Mutations in an antibody Fv modelled against a Mesorhizobium DUF2384 domain-containing protein

A serine ends the target, a DUF2384 domain-containing protein from Mesorhizobium, and in the starting model it lies where the antibody's heavy and light chains meet. The helical stretch before it and a few nearby basic residues supply much of the remaining site. All structures and binding effects here are computed, not measured, and may be mistaken.

Target: MAKASQVRKPKGESPTSGAWEQISTPHGGFREGEVAPGRFQLPPNSIDNLKALGFTNDEIYRIVAPRRTLARRKELNQRLTTSESDRVLRLERISAMADRVFADHEKAQRWLRKRSRVLNEAPIELLQSETGATLVEEELHRIDYGMFS

Starting Fv: VH: QVQLVQSGAEVKKPGSSVKVSCKASGGSISDYPISWVRQAPGQGLEWMGGINAEHDLTNYAQKFQGRVTITADESTSTAYMELSSLRSEDTAVYYCARTDIFPKPKPFEHRVAMAIWGQGTTVTVSS VL: QSALTQPASVSASPGQSITISCTGTSSDIGNYDDVSWYQQHPGKAPKLLIFDVSQRASGVSHRFSGSKSGNTASLTISGLQAEDEADYYCASRAINRQRVFGTGTKVTVL

Predicted structure:
């Protein structure tokens, strides 16, 4: 259960000699003796979390990784790459921020898919890149700051 | 160019409600948040809350939570503030104001201020 | 959330400078750099003078300046003129998504 934002450190288990990182539990989806995945490589069931938040398969395949890639990772219990994991975390972060700004999960999810007057497109379409995600995040901050007037 | 024009003065009995309107002309009520501020006779300004009509968001001052309702009608470009369970200490001038949002050069930093004010609406609560 | 504390009144002769203090706590001015100042003449709606601690609103005279140190914001009016006789209010962002005004300062030009 080591899905902390920074897993550095807390959960080393087996004795490690100096030069390599501690390995998480075998339930982390890799075999004994493999090079441990980095702390930013999520298990494949992280995709189910995105679906639970309301992201569609098509959105996930467009933003995170193609269908075949994600299917293979789940079938073989392989962790997502660092890049794929960053995109999952991006969607989770933006969804959580929108939830806080709108104080309503369904409203936040609708906002992500409605054309934004300020952004000139639906926020979800900008989440394919880090630059686009920054624009979405800035707009959420602008909306939030306007409520403190 | 943008002007906020408020409804006329009201005289109310204790225990009743009042609904003040604030109409934007020369622009849309949805382009900026609208804040509500009151001022009792001889007293200072007091923030009551605000609305972002574009996103259907409201925020209320803790003192007024449960008694104040702020709404907007985009088709008429009008915001409303309703205050219920009126008491004599609610006698005041009620202002609406457009809140401008000022971005900072540093990302995710913004500042706000009430740049455009309505003329005020006097509400008198007396038996 | 308590109002920000301002002096009740300040007076000076034309041409002099005055400073109006606005004191809060770490729950507002101390932790947020989001202070604005408003001028209100009798019977009139407030007018924005200063936002973002020190930025003058469009059309506001350079005689008005704002600053902040710790829990206290300040409005300075230099070269005081008769038309500056008015009430002045500060406002700040506060915790829990609140906004708070100061108690107000009446400026009298002697």
């Amino acid at each position: 259960m080591a899905k902390a934002s920074q897993v550095r450190k807390p959960k080393g288990e087996s004795p490690t000699s100096g030069a390599w990182e501690q390995i998480s539990t075998p339930h982390g989806g890799f075999r004994e003796g493999e090079v441990a995945p980095g702390r930013f490589q999520l298990p494949p069931n992280s995709i189910d979390n995105l679906k639970a938040l309301g992201f569609t398969n098509d959105e996930i395949y467009r933003i995170v990784a193609p269908r075949r890639t994600l299917a293979r990772r789940k079938e073989l219990n392989q962790r997502l790459t660092t890049s794929e994991s960053d995109r999952v975390l991006r969607l989770e972060r933006i969804s959580a921020m929108a939830d806080r700004v709108f104080a309503d999960h369904e409203k936040a999810q609708r906002w992500l898919r409605k054309r934004s007057r300020v952004l000139n497109e639906a926020p979800i379409e900008l989440l394919q890149s880090e630059t686009g995600a920054t624009l979405v995040e800035e707009e959420l901050h602008r909306i939030d700051y306007g409520m403190f007037s | 160019q943008v002007q906020l024009v408020q409804s006329g003065a009201e005289v109310k009995k204790p225990g009743s409600s009042v609904k003040v309107s604030c109409k934007a002309s020369g622009g849309s009520i949805s382009d900026y948040p609208i804040s509500w501020v009151r001022q009792a006779p001889g007293q200072g300004l007091e923030w009551m809350g605000g609305i972002n009509a574009e996103h259907d968001l409201t925020n209320y001052a803790q003192k007024f939570q449960g008694r104040v309702t702020i709404t907007a009608d985009e088709s008429t470009s009008t915001a409303y503030m309703e205050l219920s369970s009126l008491r004599s200490e609610d006698t005041a001038v009620y202002y609406c104001a457009r809140t401008d949002i000022f971005p900072k050069p540093k990302p995710f930093e913004h500042r706000v201020a009430m740049a455009i004010w309505g003329q005020g609406t006097t509400v008198t609560v007396s038996s | 959330q308590s109002a920000l504390t301002q002096p009740a009144s300040v007076s000076a002769s034309p041409g002099q400078s005055i400073t109006i203090s606005c004191t809060g706590t770490s729950s507002d001015i101390g932790n947020y750099d989001d202070v604005s100042w408003y001028q209100q003449h009798p019977g009139k709606a407030p007018k924005l003078l200063i936002f973002d601690v020190s930025q003058r609103a469009s059309g506001v005279s350079h005689r008005f300046s704002g600053s902040k140190s710790g829990n206290t914001a300040s409005l300075t009016i230099s070269g005081l003129q008769a038309e500056d006789e008015a009430d002045y209010y500060c406002a700040s962002r506060a915790i829990n998504r609140q906004r708070v005004f100061g108690t107000g300062t009446k400026v009298t030009v002697l």

Numbering is sequential along each chain. Each step tests a mutation against the parent, the best design so far, which is kept unless a replacement is stated.

Step 1 is heavy-chain E109H in CDR-H3, where the glutamate only grazes target Y145. The mutation is predicted to be harmless. The histidine makes no lasting target contact, while heavy-chain N52 settles against target M147. Position 109 seems too peripheral for its charge to matter much.

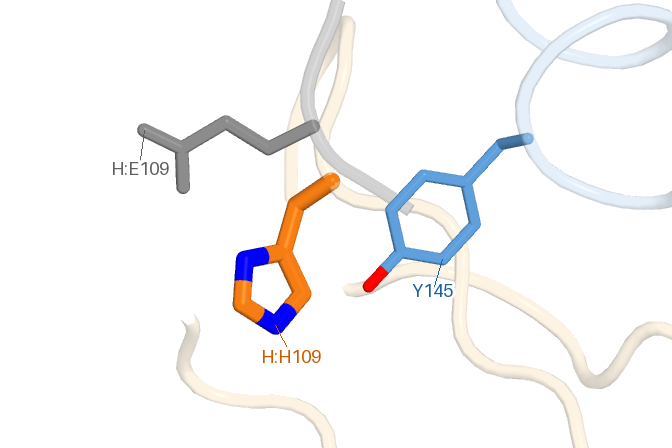
Heavy-chain E109H near target Y145, with the old side chain gray, the new one orange and target residues blue. Only one of the repeated predictions is pictured each time, with dashes for its possible hydrogen bonds; the text counts only contacts that most of the models share.

In step 2, light-chain R97L replaces a CDR-L3 arginine that forms a salt bridge with target D144 and rests on F148. This is predicted to destabilize the complex. Leucine still meets F148 but cannot pair with D144, and heavy-chain F108 leaves target T134. The lost charge pair may contribute, though it need not be the whole explanation.

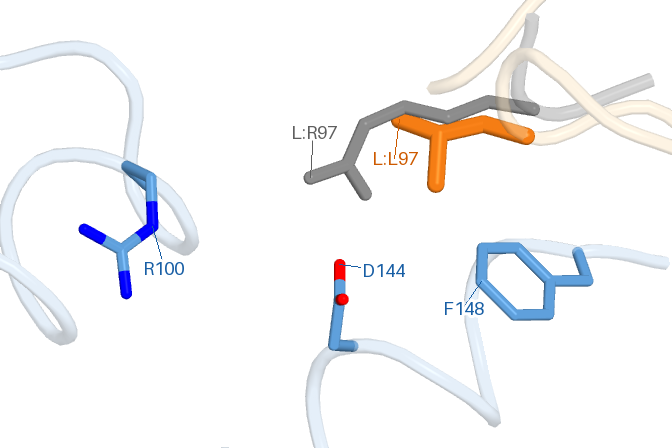
Light-chain R97L with target R100, D144 and F148.

Step 3, heavy-chain T58Y, enlarges a CDR-H2 residue that brushes target M147. No real change in stability is predicted. The tyrosine finds no steady partner on the target, so its extra bulk probably falls outside the interface.

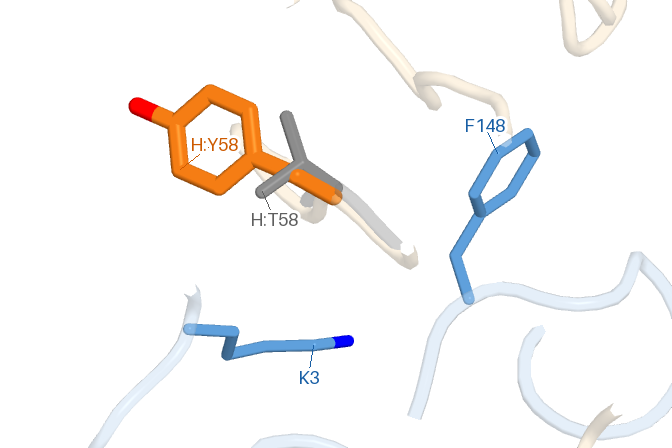
Heavy-chain T58Y with target K3 and F148, the old binder overlaid on the new pose.

Heavy-chain T99, in CDR-H3, lies against the target's terminal S149 and hydrogen-bonds to it. Its mutation in step 4, T99N, is predicted to be harmless. Asparagine stays against S149 and bonds to the backbone of target G146 and S149, so one small polar residue apparently substitutes for another.

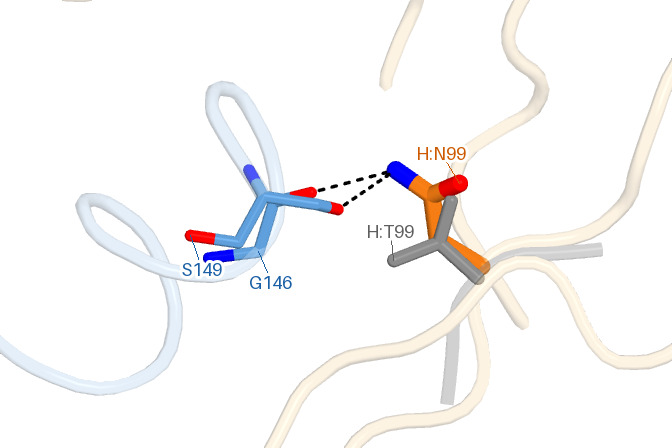
Heavy-chain T99N with target G146 and S149.

Step 5 makes heavy-chain L57T in CDR-H2, where leucine sits against target F102 and M147. The prediction is that this is harmful. Threonine reaches both residues, but heavy-chain N59 loses its hydrogen bond to the M147 backbone, and new contacts elsewhere do not compensate. A shorter, more polar side chain probably covers this hydrophobic patch less well.

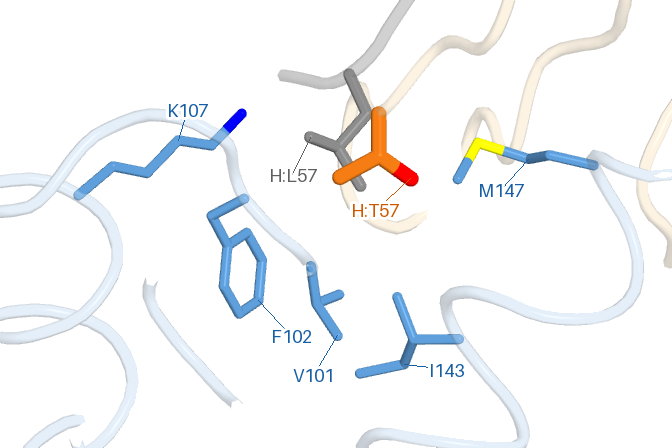
Heavy-chain L57T with target V101, F102, K107, I143 and M147.

Step 6 exchanges the same leucine, on target F102 and M147, through heavy-chain L57H. This is predicted to destabilize the complex severely. No reliable binding arrangement emerges, so the histidine's contacts cannot be read. Together with the threonine result, it suggests that the patch prefers a nonpolar aliphatic partner.

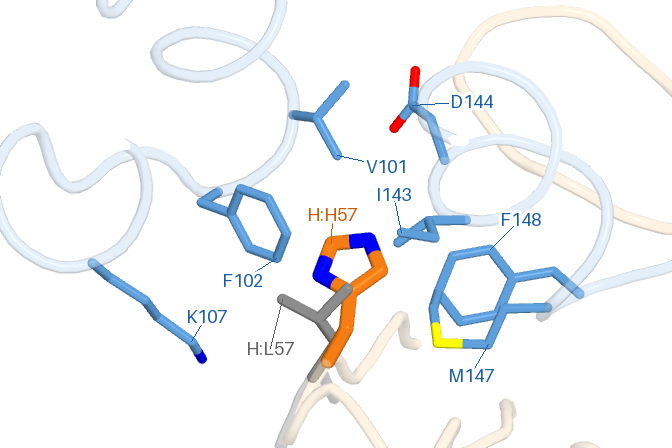
Heavy-chain L57H with target residues including F102, I143 and M147.

In step 7, heavy-chain E54F removes a CDR-H2 glutamate that is salt-bridged to target R117. The mutation is predicted to be very harmful. The placement of the Fv becomes too uncertain to interpret, but exchanging a counter-charge for a bulky hydrophobic ring plausibly suits this basic loop poorly.

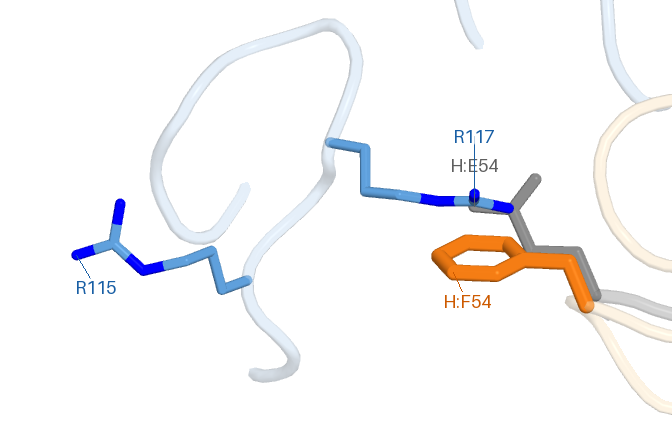
Heavy-chain E54F with target R115 and R117.

Step 8, heavy-chain F108G, strips away a CDR-H3 ring that lies across target T134, E138 and H141. The predicted effect is neutral. The glycine backbone hydrogen-bonds to E138, and heavy-chain V112 moves against target Y145. These gains may offset the missing ring.

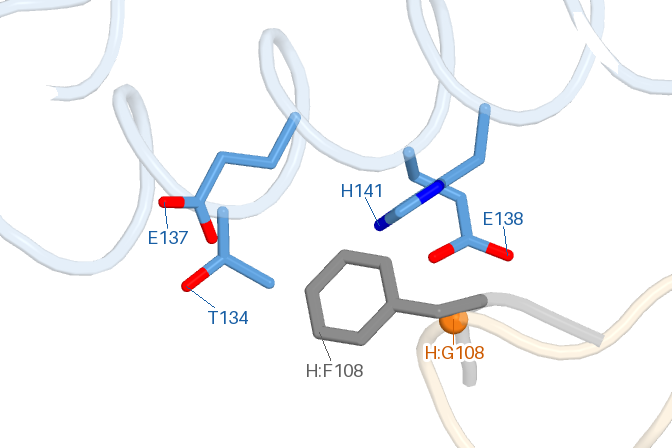
Heavy-chain F108G with target T134, E137, E138 and H141.

Step 9 is heavy-chain N52D, at a CDR-H2 asparagine in marginal contact with target I143 and M147. It is predicted to stabilize the complex, and this design becomes the parent. The aspartate rests on M147, but most changes occur elsewhere. Heavy-chain D31 gains a salt bridge with target R117, heavy-chain E54 bonds to the R117 backbone, and the backbone of heavy-chain F108 bonds to target E138. Heavy-chain H55 gives up its backbone bond to target K107. The benefit may therefore be indirect, with the loops seated better around R117.

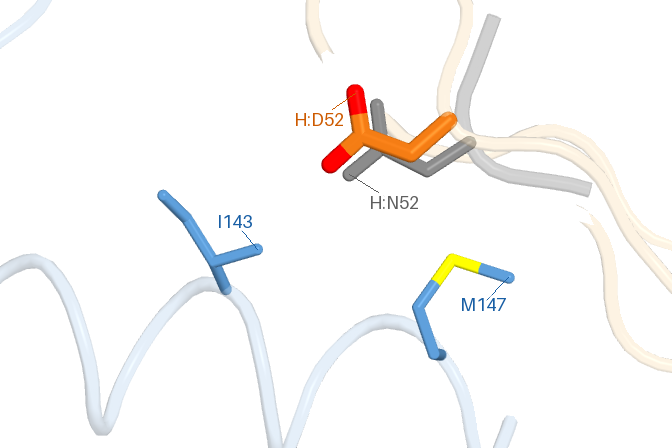
Heavy-chain N52D with target I143 and M147.

In step 10, heavy-chain N59R lengthens a CDR-H2 residue that hydrogen-bonds to the backbone of target M147. A harmful effect is predicted. Arginine lies on M147, forms a salt bridge with target D144 and bonds to the V101 and D144 backbones. However, the original hydrogen bond disappears, as does the bridge from heavy-chain D31 to target R117. The new interactions seem worth less than those they displace.

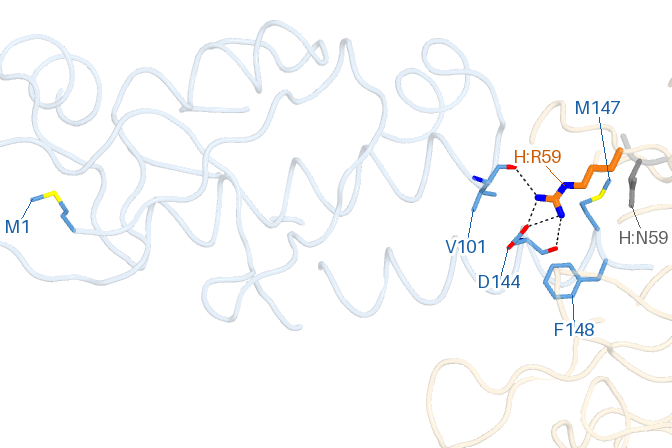
Heavy-chain N59R with target residues including V101, D144 and M147.

Step 11 is heavy-chain F108L. In the current parent, the phenylalanine covers target T134, E137, E138 and H141, and its backbone bonds to E138. The mutation is predicted to be destabilizing. Leucine keeps only H141, and heavy-chain H110 also loses a hydrogen bond to E138. Glycine was tolerated in the earlier parent, so size alone is an unlikely cause. Leucine may fare worse because it offers neither the ring's coverage nor the backbone bond that glycine makes.

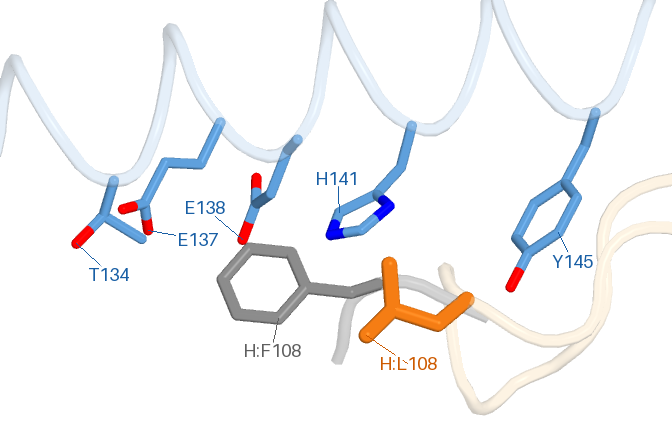
Heavy-chain F108L with target T134, E137, E138, H141 and Y145.

Step 12, heavy-chain T99Y, alters the threonine that touches and hydrogen-bonds to target S149. The complex is predicted to be destabilized. Tyrosine loses S149 and only skims target G146, while heavy-chain D31 parts from target R117. Given that asparagine is tolerated, the ring is probably too large for the space beside the terminus.

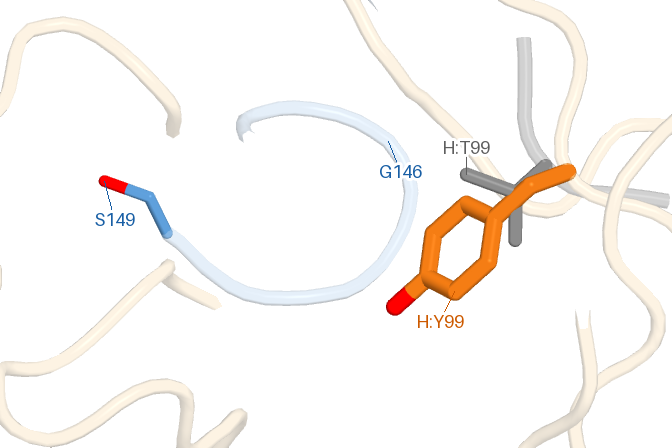
Heavy-chain T99Y with target G146 and S149.

Heavy-chain V112, in CDR-H3, lightly touches target Y145, G146, F148 and S149. Step 13 introduces V112H, which is predicted to be harmful. Histidine makes firmer contact with Y145 and S149, so the contacts do not account for the result. Crowding or partial burial of a polar ring is possible.

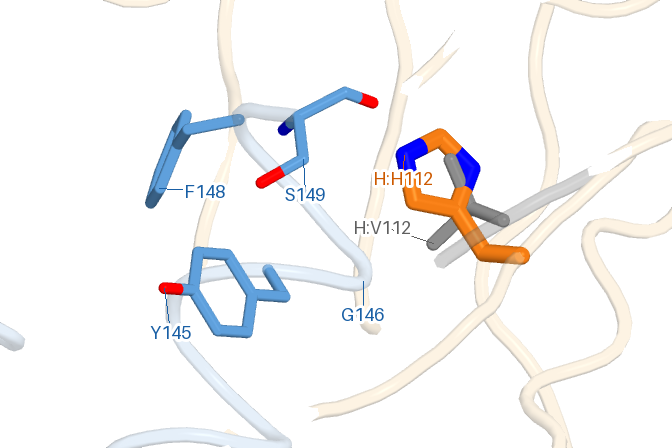
Heavy-chain V112H with target Y145, G146, F148 and S149.

In step 14, heavy-chain D56Y replaces a CDR-H2 aspartate that holds target K107 through a salt bridge and a backbone hydrogen bond. Destabilization is predicted. The backbone bond survives but the salt bridge does not, which points to the negative charge as the useful feature.

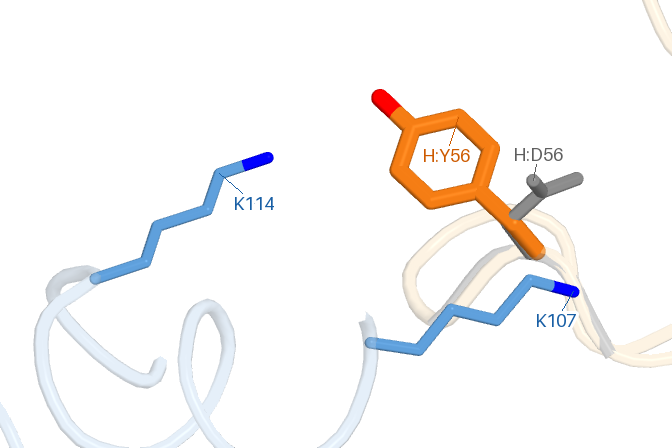
Heavy-chain D56Y with target K107 and K114.

Step 15, heavy-chain N59Y, returns to the asparagine bonded to the backbone of target M147. It is predicted to be strongly harmful. Tyrosine leans on target M147 and F148 without making that bond, and heavy-chain F108 slips off target T134. Both larger replacements sacrifice the same hydrogen bond, suggesting that a compact amide fits best.

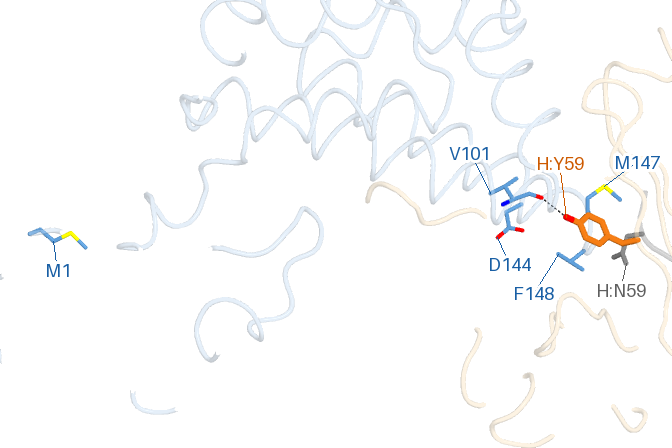
Heavy-chain N59Y with target residues including D144, M147 and F148.

Step 16 makes light-chain R97T, at the arginine that pairs with target D144 and rests on F148. This is predicted to be harmless. The Fv shifts on the target, and threonine makes only glancing contact with target F148 and S149. The salt bridge is therefore not indispensable in the model. The shift or the different parent may explain why threonine fares better than leucine did.

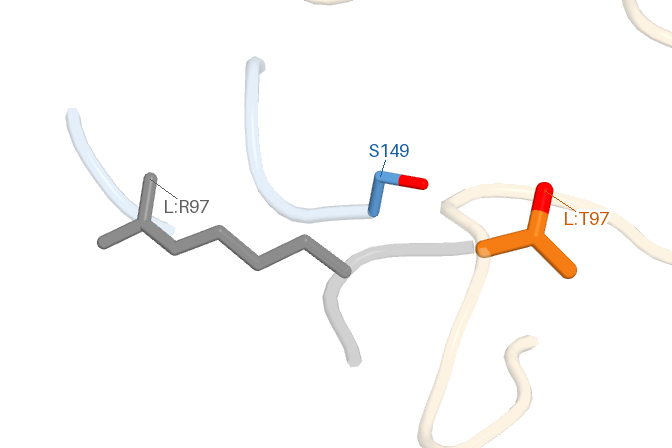
Light-chain R97T with target S149, the old binder overlaid on the new pose.

In step 17, heavy-chain H110F changes a CDR-H3 histidine that hydrogen-bonds to target E138 and lies against H141, R142 and Y145. The mutation is predicted to be helpful, and the design becomes the parent. Phenylalanine lies against all of these residues, although the hydrogen bonds to E138 from this position and from the heavy-chain F108 backbone are lost. A larger, nonpolar ring probably covers this helical face well enough to outweigh them.

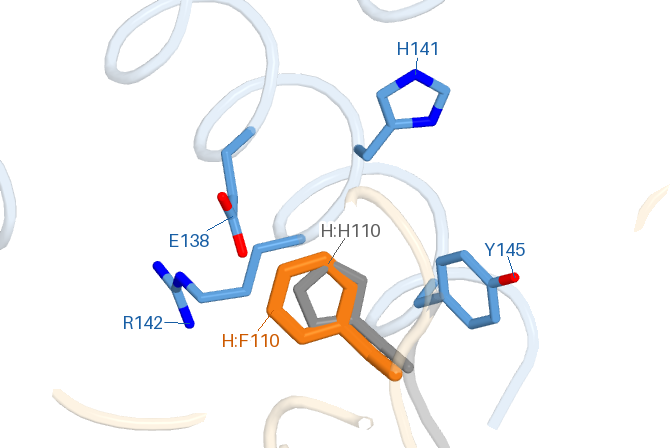
Heavy-chain H110F with target E138, H141, R142 and Y145.

The best design carries heavy-chain N52D and H110F. It is predicted to form a much more stable complex than the starting Fv, and its interface is modelled with confidence.

Final Fv: VH: QVQLVQSGAEVKKPGSSVKVSCKASGGSISDYPISWVRQAPGQGLEWMGGIDAEHDLTNYAQKFQGRVTITADESTSTAYMELSSLRSEDTAVYYCARTDIFPKPKPFEFRVAMAIWGQGTTVTVSS VL: QSALTQPASVSASPGQSITISCTGTSSDIGNYDDVSWYQQHPGKAPKLLIFDVSQRASGVSHRFSGSKSGNTASLTISGLQAEDEADYYCASRAINRQRVFGTGTKVTVL

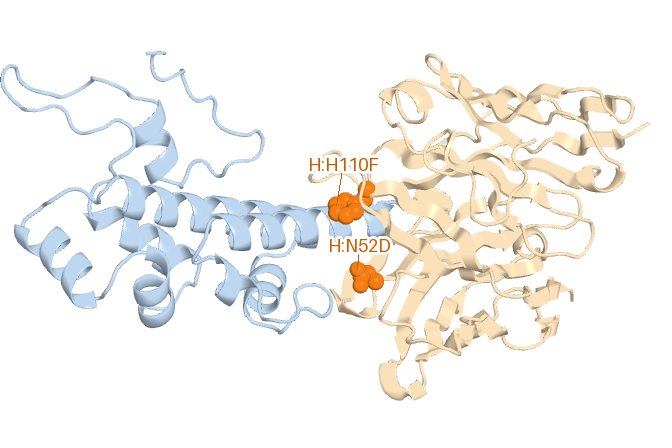
The final complex, with the target pale blue, the binder pale orange and side chains that differ from the start shown as orange spheres.

For this target, the predictions favor acidic side chains facing its basic residues: heavy-chain D31 and E54 at target R117, and heavy-chain D56 at target K107. Beside target M147, they favor aspartate at heavy-chain 52, leucine at 57 to cover M147 and F102, and asparagine at 59 to bond to the M147 backbone. Along the target helix around E138 to Y145, they favor phenylalanine at heavy-chain 110, with another at 108, where glycine is tolerated in the starting background but leucine is disfavored after N52D.

Near the target's terminus, the predictions prefer small residues, polar at heavy-chain 99 and valine at 112, although S149 is not among the final model's steady contacts. Light-chain R97 pairs with target D144 and can give way to threonine, whereas leucine is disfavored. Heavy-chain 58 and 109 accept the substitutions tried. The changes predicted to be worth avoiding are aromatic rings in place of the acids at heavy-chain 54 and 56, polar residues at 57, and bulkier side chains at 59, 99 and 112, even when they add contacts.